Side-chain choices in a nanobody against a Rhizobium DUF6894 protein

The target was a DUF6894 family protein from Rhizobium, or possibly one domain of it. Its site combined one face of a helix with a largely hydrophobic strand and the adjoining loops.

Target sequence: MSTTRCGRFFFNIRSEQDLIRDYSGSVLPDIETAISAALVGGLQIRPDAGCLRHPQQFEITSEDGKLVAIVPIDY

Starting nanobody (VHH) sequence: QLQLVESGGGLVQAGGSLRLSCTASGSVSHAGWFRQGPGKEREFVAYIIWRDGETYYADSVKGRFTISRDNAKNTLYLQMNSLKSEDTAVYYCAAFSSSETEYLVWGKGTRVTVSS

Co-folded model of the target and the binder:
Amino acid sequence: MSTTRCGRFFFNIRSEQDLIRDYSGSVLPDIETAISAALVGGLQIRPDAGCLRHPQQFEITSEDGKLVAIVPIDY
Amino acid sequence: QLQLVESGGGLVQAGGSLRLSCTASGSVSHAGWFRQGPGKEREFVAYIIWRDGETYYADSVKGRFTISRDNAKNTLYLQMNSLKSEDTAVYYCAAFSSSETEYLVWGKGTRVTVSS
């Protein structure tokens, strides 16, 4: 079982069929910090994504492209 | 698969207290409580980071509610004090598994009714 801990995490946003990619990412100490940022901050952590009509969730990936967390925006 | 079972809901008079419990069937990384009042959207209440015990609360419950966990019992708690009618809701336990891809899993909910 693969575990991603410290590194760069990408906060991609699923909006219906579209995935709004985070090309910059954020360097964070672990996945738990990334999940907290997404859960607490919601869309405010991606102000560059603009006005999205139906944002559903973050799909957080690590630097190797692995999907490490799915955090709801609309719950 | 991670399963969450809530208990402790019920009818309580305003100003009273209740303690909610949620037992997880497996390892969790973040766990918390959400609630949905009549005719309202589901809202965040509180969460705890399991590994280090750090907590976060919605402004509406700060100072009245306390989230905690018991590692030995794999159980999450919400102590609710000074209850108000506005706290009437179905309370949902929710948690992220400590699996390869973490995603939020929801309990079925427990009803809390605060009478005046």

All structures and binding changes described here were computed predictions, and none was measured. Residues are numbered sequentially along each chain, without an antibody numbering scheme.

In the starting model, the binder's His30, Tyr47 and Tyr56 lay against the target helix, with Arg51 near its beginning. Binder residues 101, 102 and 104 followed the target strand, while the binder's Phe96 touched both elements. Each step introduced mutations into the parent sequence, meaning the best binder so far, and was judged against it.

Predicted binding of the target after the first step, Glu100Gly/Glu102Asn, deteriorated sharply. Glu100 had only grazed target residues Lys66 to Val68, whereas Glu102 had rested on target Ile35 and Ala69 and formed backbone hydrogen bonds with target Val68 and Ile70. The variant could not be placed reliably. Glycine may have loosened the loop carrying those bonds, but the two mutations were not tested separately.

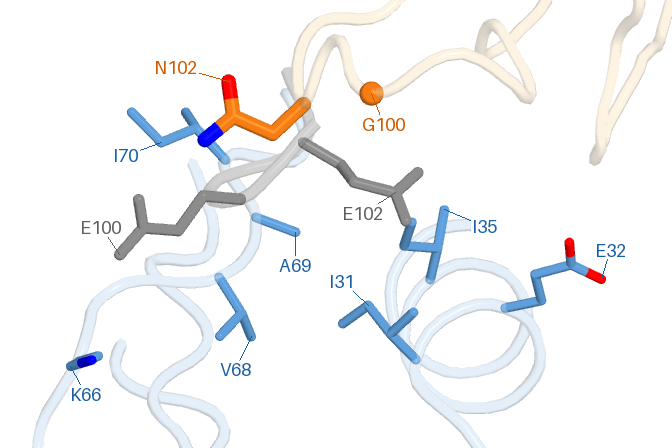
Glu100Gly and Glu102Asn near target Ile35, Lys66, Val68 and Ile70, with old side chains in gray, new ones in orange and target residues in blue. Dashes in these pictures mark polar contacts in a single prediction; the text follows the consensus of the predictions, so the two can differ.

Variant Arg51Thr/Ser99Arg, modelled against the target, showed a large loss in affinity. Arg51 had formed salt bridges with target Asp30 and Glu32, while Ser99 had made no lasting contact. No dependable complex emerged. Removing a positive charge from beside two acidic residues was the likelier cause, although the new arginine could also have interfered.

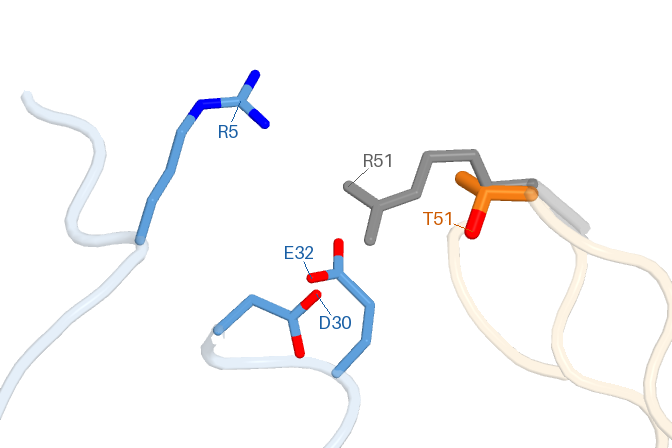
Arg51Thr, overlaid on the parent's pose, near target Arg5, Asp30 and Glu32.

The predicted effect of Phe96Met on binding was strongly unfavorable. The phenylalanine ring had spanned target Ile35 in the helix and Val71 in the strand, and with methionine the binder's position became uncertain. In this parent, at least, a flexible chain seemed a poor substitute for a rigid ring.

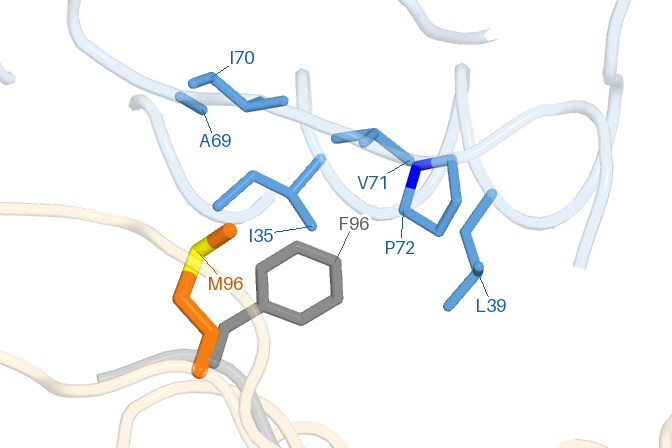
Phe96Met, overlaid on the parent's pose, near target Ile35, Leu39 and Val71.

It seemed that His30Asp left the expected affinity far lower. Histidine had lain against target Glu32 and Ile35 and hydrogen-bonded to the backbone of the former. Aspartate gave no trustworthy arrangement, plausibly because its carboxylate suited neither an acidic neighbour nor a hydrophobic one.

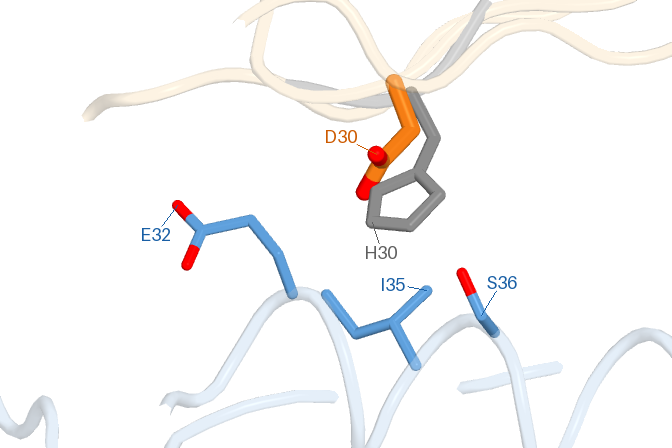
His30Asp, overlaid on the parent's pose, beside target Glu32, Ile35 and Ser36.

Computed binding after Leu104Ile fell steeply. Leucine had rested against target Pro72, and the variant had no well-defined place on the target. Isoleucine is just as large and similarly hydrophobic but branches closer to the backbone, which suggested that shape mattered at this contact.

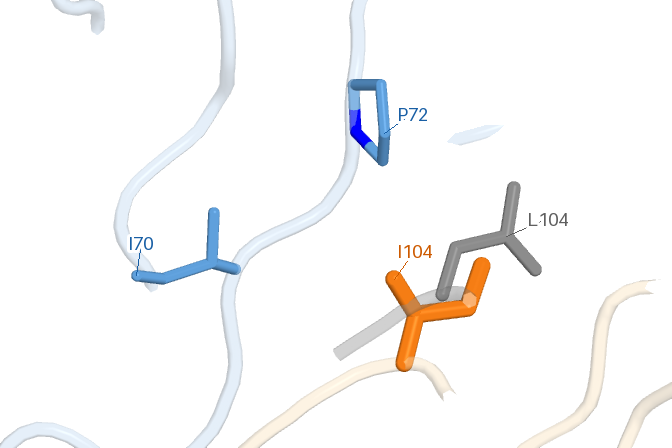
Leu104Ile beside target Ile70 and Pro72.

Variant His30Val showed a large gain in predicted affinity. Valine kept the contacts with target Glu32 and Ile35 but gave up histidine's hydrogen bond to the target backbone, and the bond from binder Tyr47 to target Ser36 also disappeared. A compact nonpolar group against target Ile35 was apparently worth more than those polar interactions. This variant became the parent sequence.

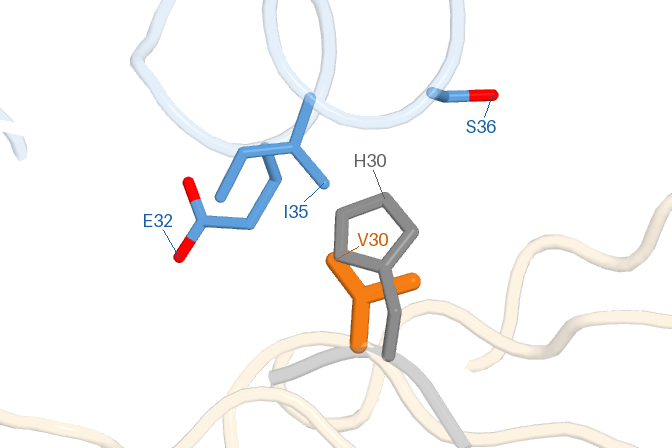
His30Val beside target Glu32, Ile35 and Ser36.

The modelled effect of Val30Asn on binding was severely unfavorable. Valine had fitted against target Glu32 and Ile35, but asparagine yielded no credible complex. Like aspartate, it is small and polar, so the benefit of valine probably came from hydrophobic character as well as from reduced size.

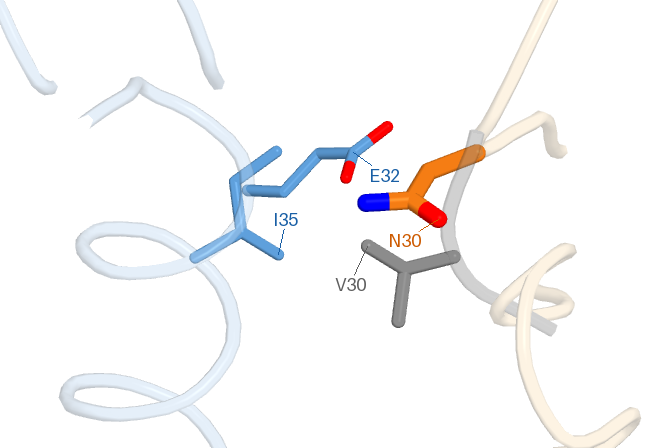
Val30Asn next to target Glu32 and Ile35.

Ile49His/Leu104Tyr appeared to leave predicted affinity much lower. His49 retained isoleucine's contact with target Glu32 and added a hydrogen bond to target Ser36, as did binder Tyr47. Tyr104 still touched target Pro72, and binder Glu102 no longer sat near the like charge of target Glu32. These seemingly helpful changes did not explain the loss, although position 104 had already proved sensitive.

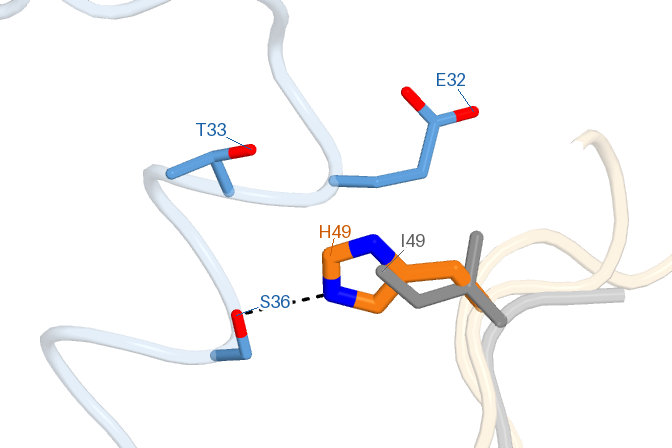
Ile49His near target Glu32, Thr33 and Ser36.

Expected binding after Thr101Ala/Leu104Thr deteriorated greatly. Thr101 had hydrogen-bonded to the backbone of target Leu67 and touched both that residue and target Ile70, while Leu104 had covered target Pro72. The variant's placement was unreliable. Alanine lacks the hydroxyl, and threonine is shorter and more polar than leucine, so either mutation could have been responsible.

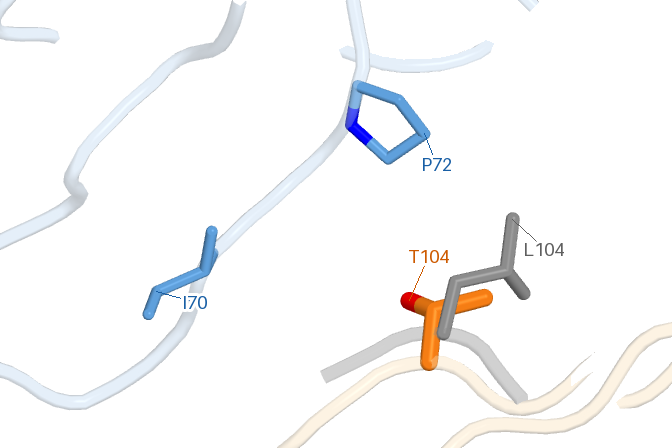
Leu104Thr, overlaid on the parent's pose, beside target Ile70 and Pro72.

Variant Tyr103Gly/Leu104Asn showed a heavy loss in computed affinity. Tyr103 had only brushed target Ile70, whereas Leu104 had sat against target Pro72, and without them no convincing complex was found. An amide is a poor partner for a nonpolar proline ring, and glycine may also have made the loop too mobile.

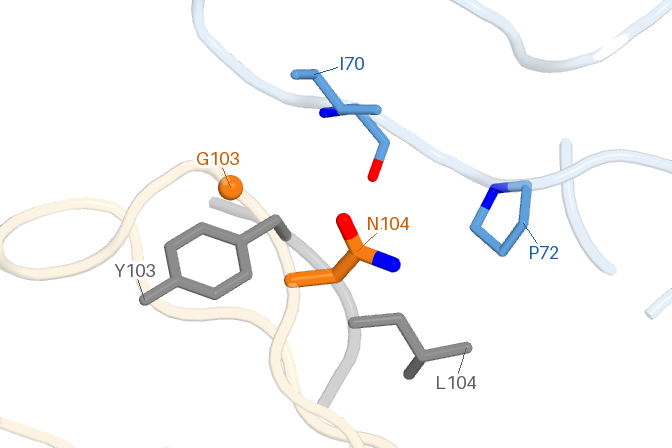
Tyr103Gly and Leu104Asn near target Ile70 and Pro72.

The predicted effect of Thr101Asn on binding was unfavorable. Asparagine lost threonine's hydrogen bond to the backbone of target Leu67 and its close fit against target Leu67 and Ile70, merely skimming the strand instead. Both side chains can donate hydrogen bonds, so the geometry of threonine presumably counted.

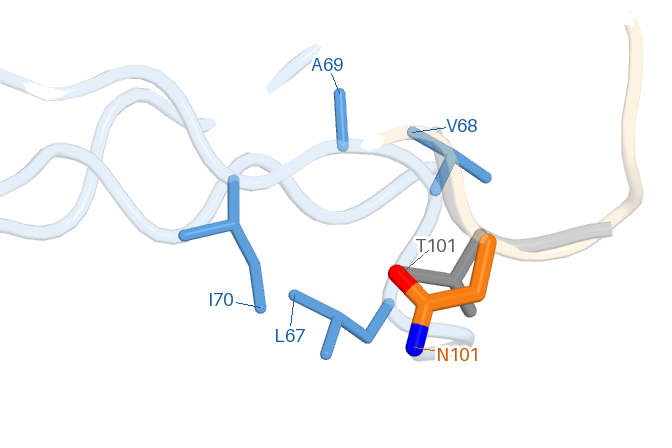
Thr101Asn alongside target Leu67, Val68, Ala69 and Ile70.

It seemed that Glu54Ser left the expected affinity higher. Neither residue made a persistent contact with the target, so contacts offered no explanation. One possibility was that removing a negative charge eased the approach to the acidic patch at target Asp30 and Glu32. The mutation joined Val30 in the parent sequence.

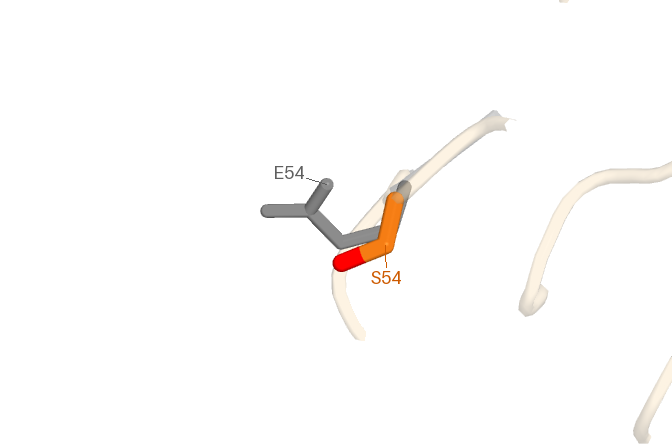
Glu54Ser, with no target residue near enough to be drawn.

Modelled binding after Val30Leu/Glu102Tyr remained comparable. Leu30 kept the contact with target Ile35 and exchanged target Glu32 for Ser36. Tyr102 preserved the backbone bonds and packing of glutamate while also reaching target Ile31. Elsewhere, binder Tyr47 regained its bond to target Ser36 and binder Thr101 shifted from target Ile70 to Val68, but binder Phe44 and Phe96 lost touch with target Val40 and Leu39, respectively. Gains and losses may have cancelled, and the parent sequence was retained.

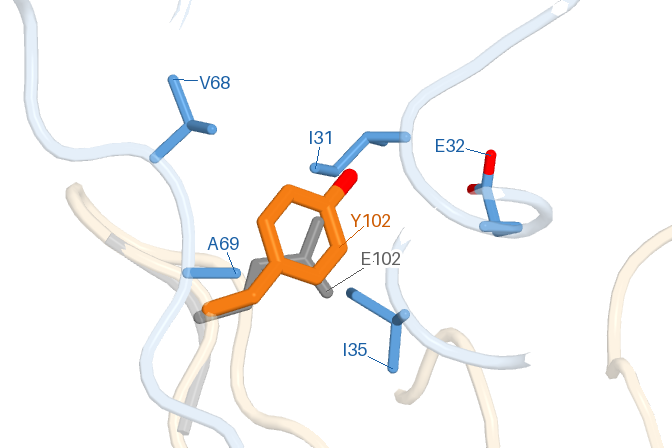
Glu102Tyr among target Ile31, Glu32, Ile35, Val68 and Ala69.

Variant Tyr47Arg/Asp52Asn showed a gain in predicted affinity. Tyr47 had leaned on target Ser36 and Val40, whereas arginine left the valine and both touched and hydrogen-bonded to the serine. Position 52 had no stable contact before or after. Each mutation also made the binder more positive, which may have suited the acidic end of the helix. Neither could be credited alone, and both entered the parent sequence.

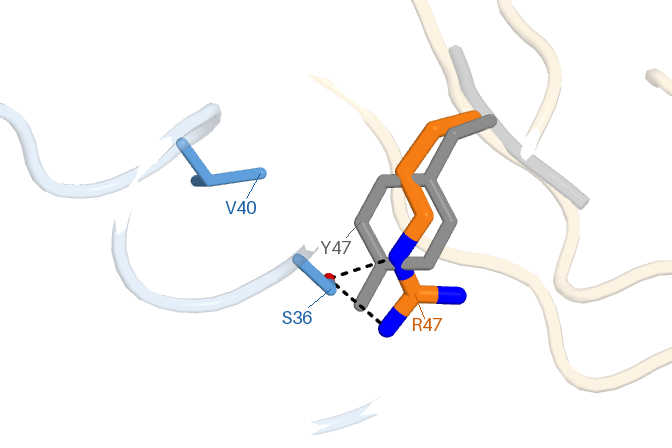
Tyr47Arg beside target Ser36 and Val40.

The computed effect of Glu102Ile on binding was essentially null. Isoleucine kept the backbone bonds to target Val68 and Ile70 and extended the packing from target Ile35 to Ile31 and Ala69, while binder Arg51 came near the like charge of target Arg5. Backbone pairing seemed to matter more at position 102 than side-chain charge. The mutation was not kept.

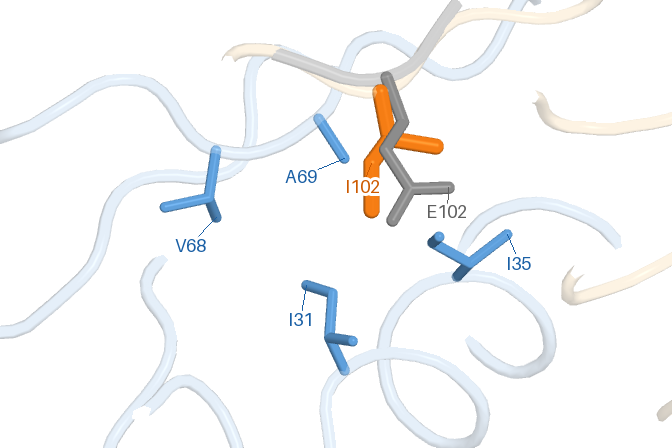
Glu102Ile among target Ile31, Ile35, Val68 and Ala69.

Tyr56Asn/Tyr103Leu appeared to leave predicted affinity far lower. Asn56 still met target Val40, and Leu103 lay more closely against target Ile70 than tyrosine had, so the contacts did not account for the drop. A polar amide may have matched the valine poorly, or the ring at 103 may have supported the binder's own loop.

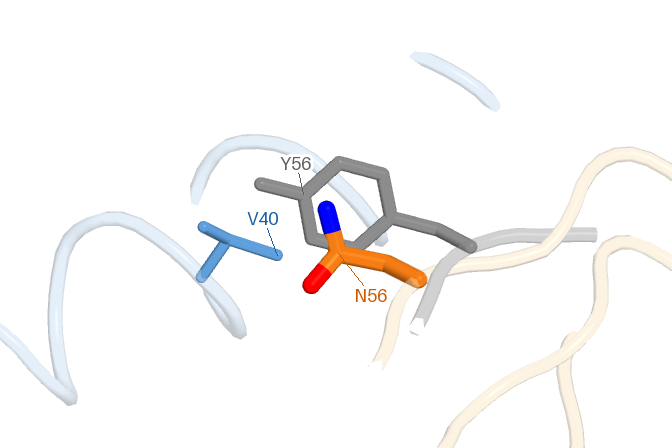
Tyr56Asn next to target Val40.

Expected binding after Tyr56Thr/Phe96Met stayed about the same. Threonine maintained the contact with target Val40, while methionine held target Ile35 but lost Val71. Phe96Met alone had been very damaging in the starting design, so either the mutations accumulated since then or Thr56 presumably made it tolerable. The parent sequence was unchanged.

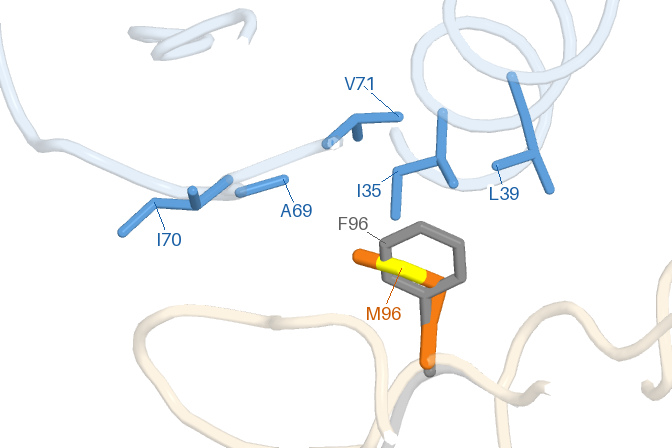
Phe96Met near target Ile35, Leu39 and Val71.

Variant Phe96Tyr, modelled against the target, showed no appreciable change in affinity. The ring remained on target Ile35, and a hydrogen bond to the backbone of target Ile70 replaced the contact with target Val71. The exchange was apparently an even one, and phenylalanine was retained.

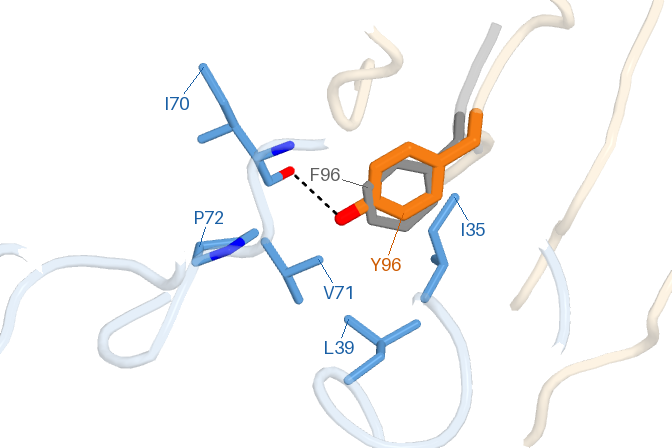
Phe96Tyr near target Ile35, Ile70 and Val71.

The predicted effect of Phe96Val on binding was strongly unfavorable. Valine touched target Ile35 but not Val71, and binder Leu104 gained a contact with target Leu39. Methionine and tyrosine had also given up target Val71 in variants that held level, so that loss alone was an insufficient explanation. More probably, valine was too short to fill the space between helix and strand.

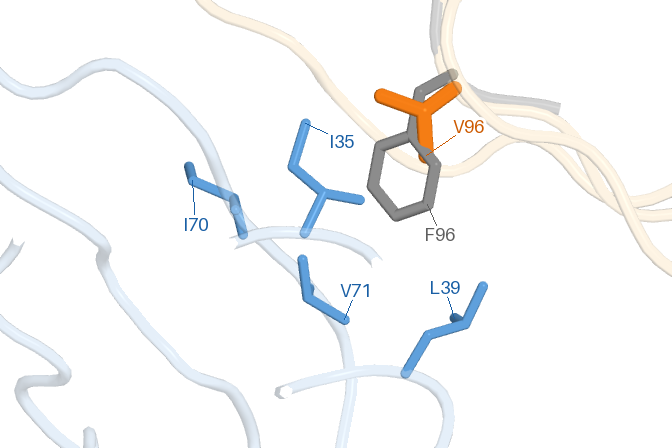
Phe96Val near target Ile35, Leu39, Ile70 and Val71.

The best design overall carried His30Val/Tyr47Arg/Asp52Asn/Glu54Ser. Its predicted binding was far better than that of the starting design, and its interface was modelled with confidence.

Final sequence: QLQLVESGGGLVQAGGSLRLSCTASGSVSVAGWFRQGPGKEREFVARIIWRNGSTYYADSVKGRFTISRDNAKNTLYLQMNSLKSEDTAVYYCAAFSSSETEYLVWGKGTRVTVSS

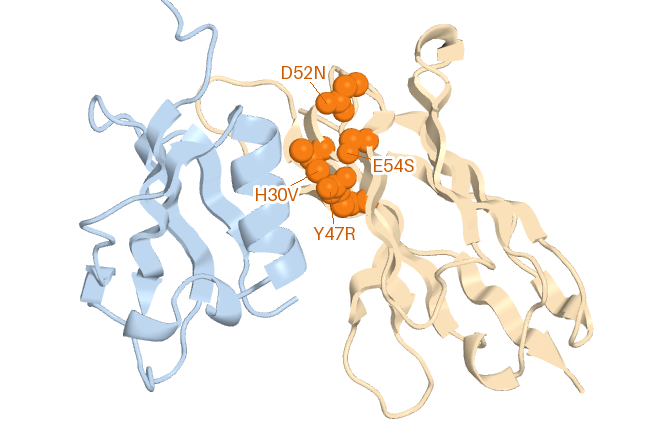
The whole final complex, with the target in pale blue, the binder in pale orange and the side chains that differ from the start as orange spheres.

Along the target helix, the predictions favored a compact hydrophobic residue at binder position 30, against target Ile35. Valine gave the one large gain, leucine was tolerated alongside Glu102Tyr, and aspartate and asparagine were strongly disfavored. The preferred design kept Arg51 opposite target Asp30 and Glu32, placed Arg47 on target Ser36, and had neutral residues at 52 and 54, although the changes at 47, 51 and 52 were tested only in pairs. Binder position 56 covered target Val40 with tyrosine or, in one double mutant, threonine.

Along the strand, the predictions favored binder Thr101 for its hydrogen bond to target Leu67, and backbone pairing from position 102 to target Val68 and Ile70, which glutamate, isoleucine and tyrosine all supported. Binder Glu100 formed a salt bridge with target Lys66, and binder Phe34, Arg42 and Trp106 met target Tyr75, but none of these was tested individually. Position 96 called for a large side chain, most dependably an aromatic one, and position 104 for leucine against target Pro72. The changes to avoid, according to the predictions, were a short side chain at 96, a small polar one at 30 and any of the tested replacements for Leu104, together with, on the weaker evidence of paired mutations, glycine at 100 and the removal of Arg51 or Tyr103.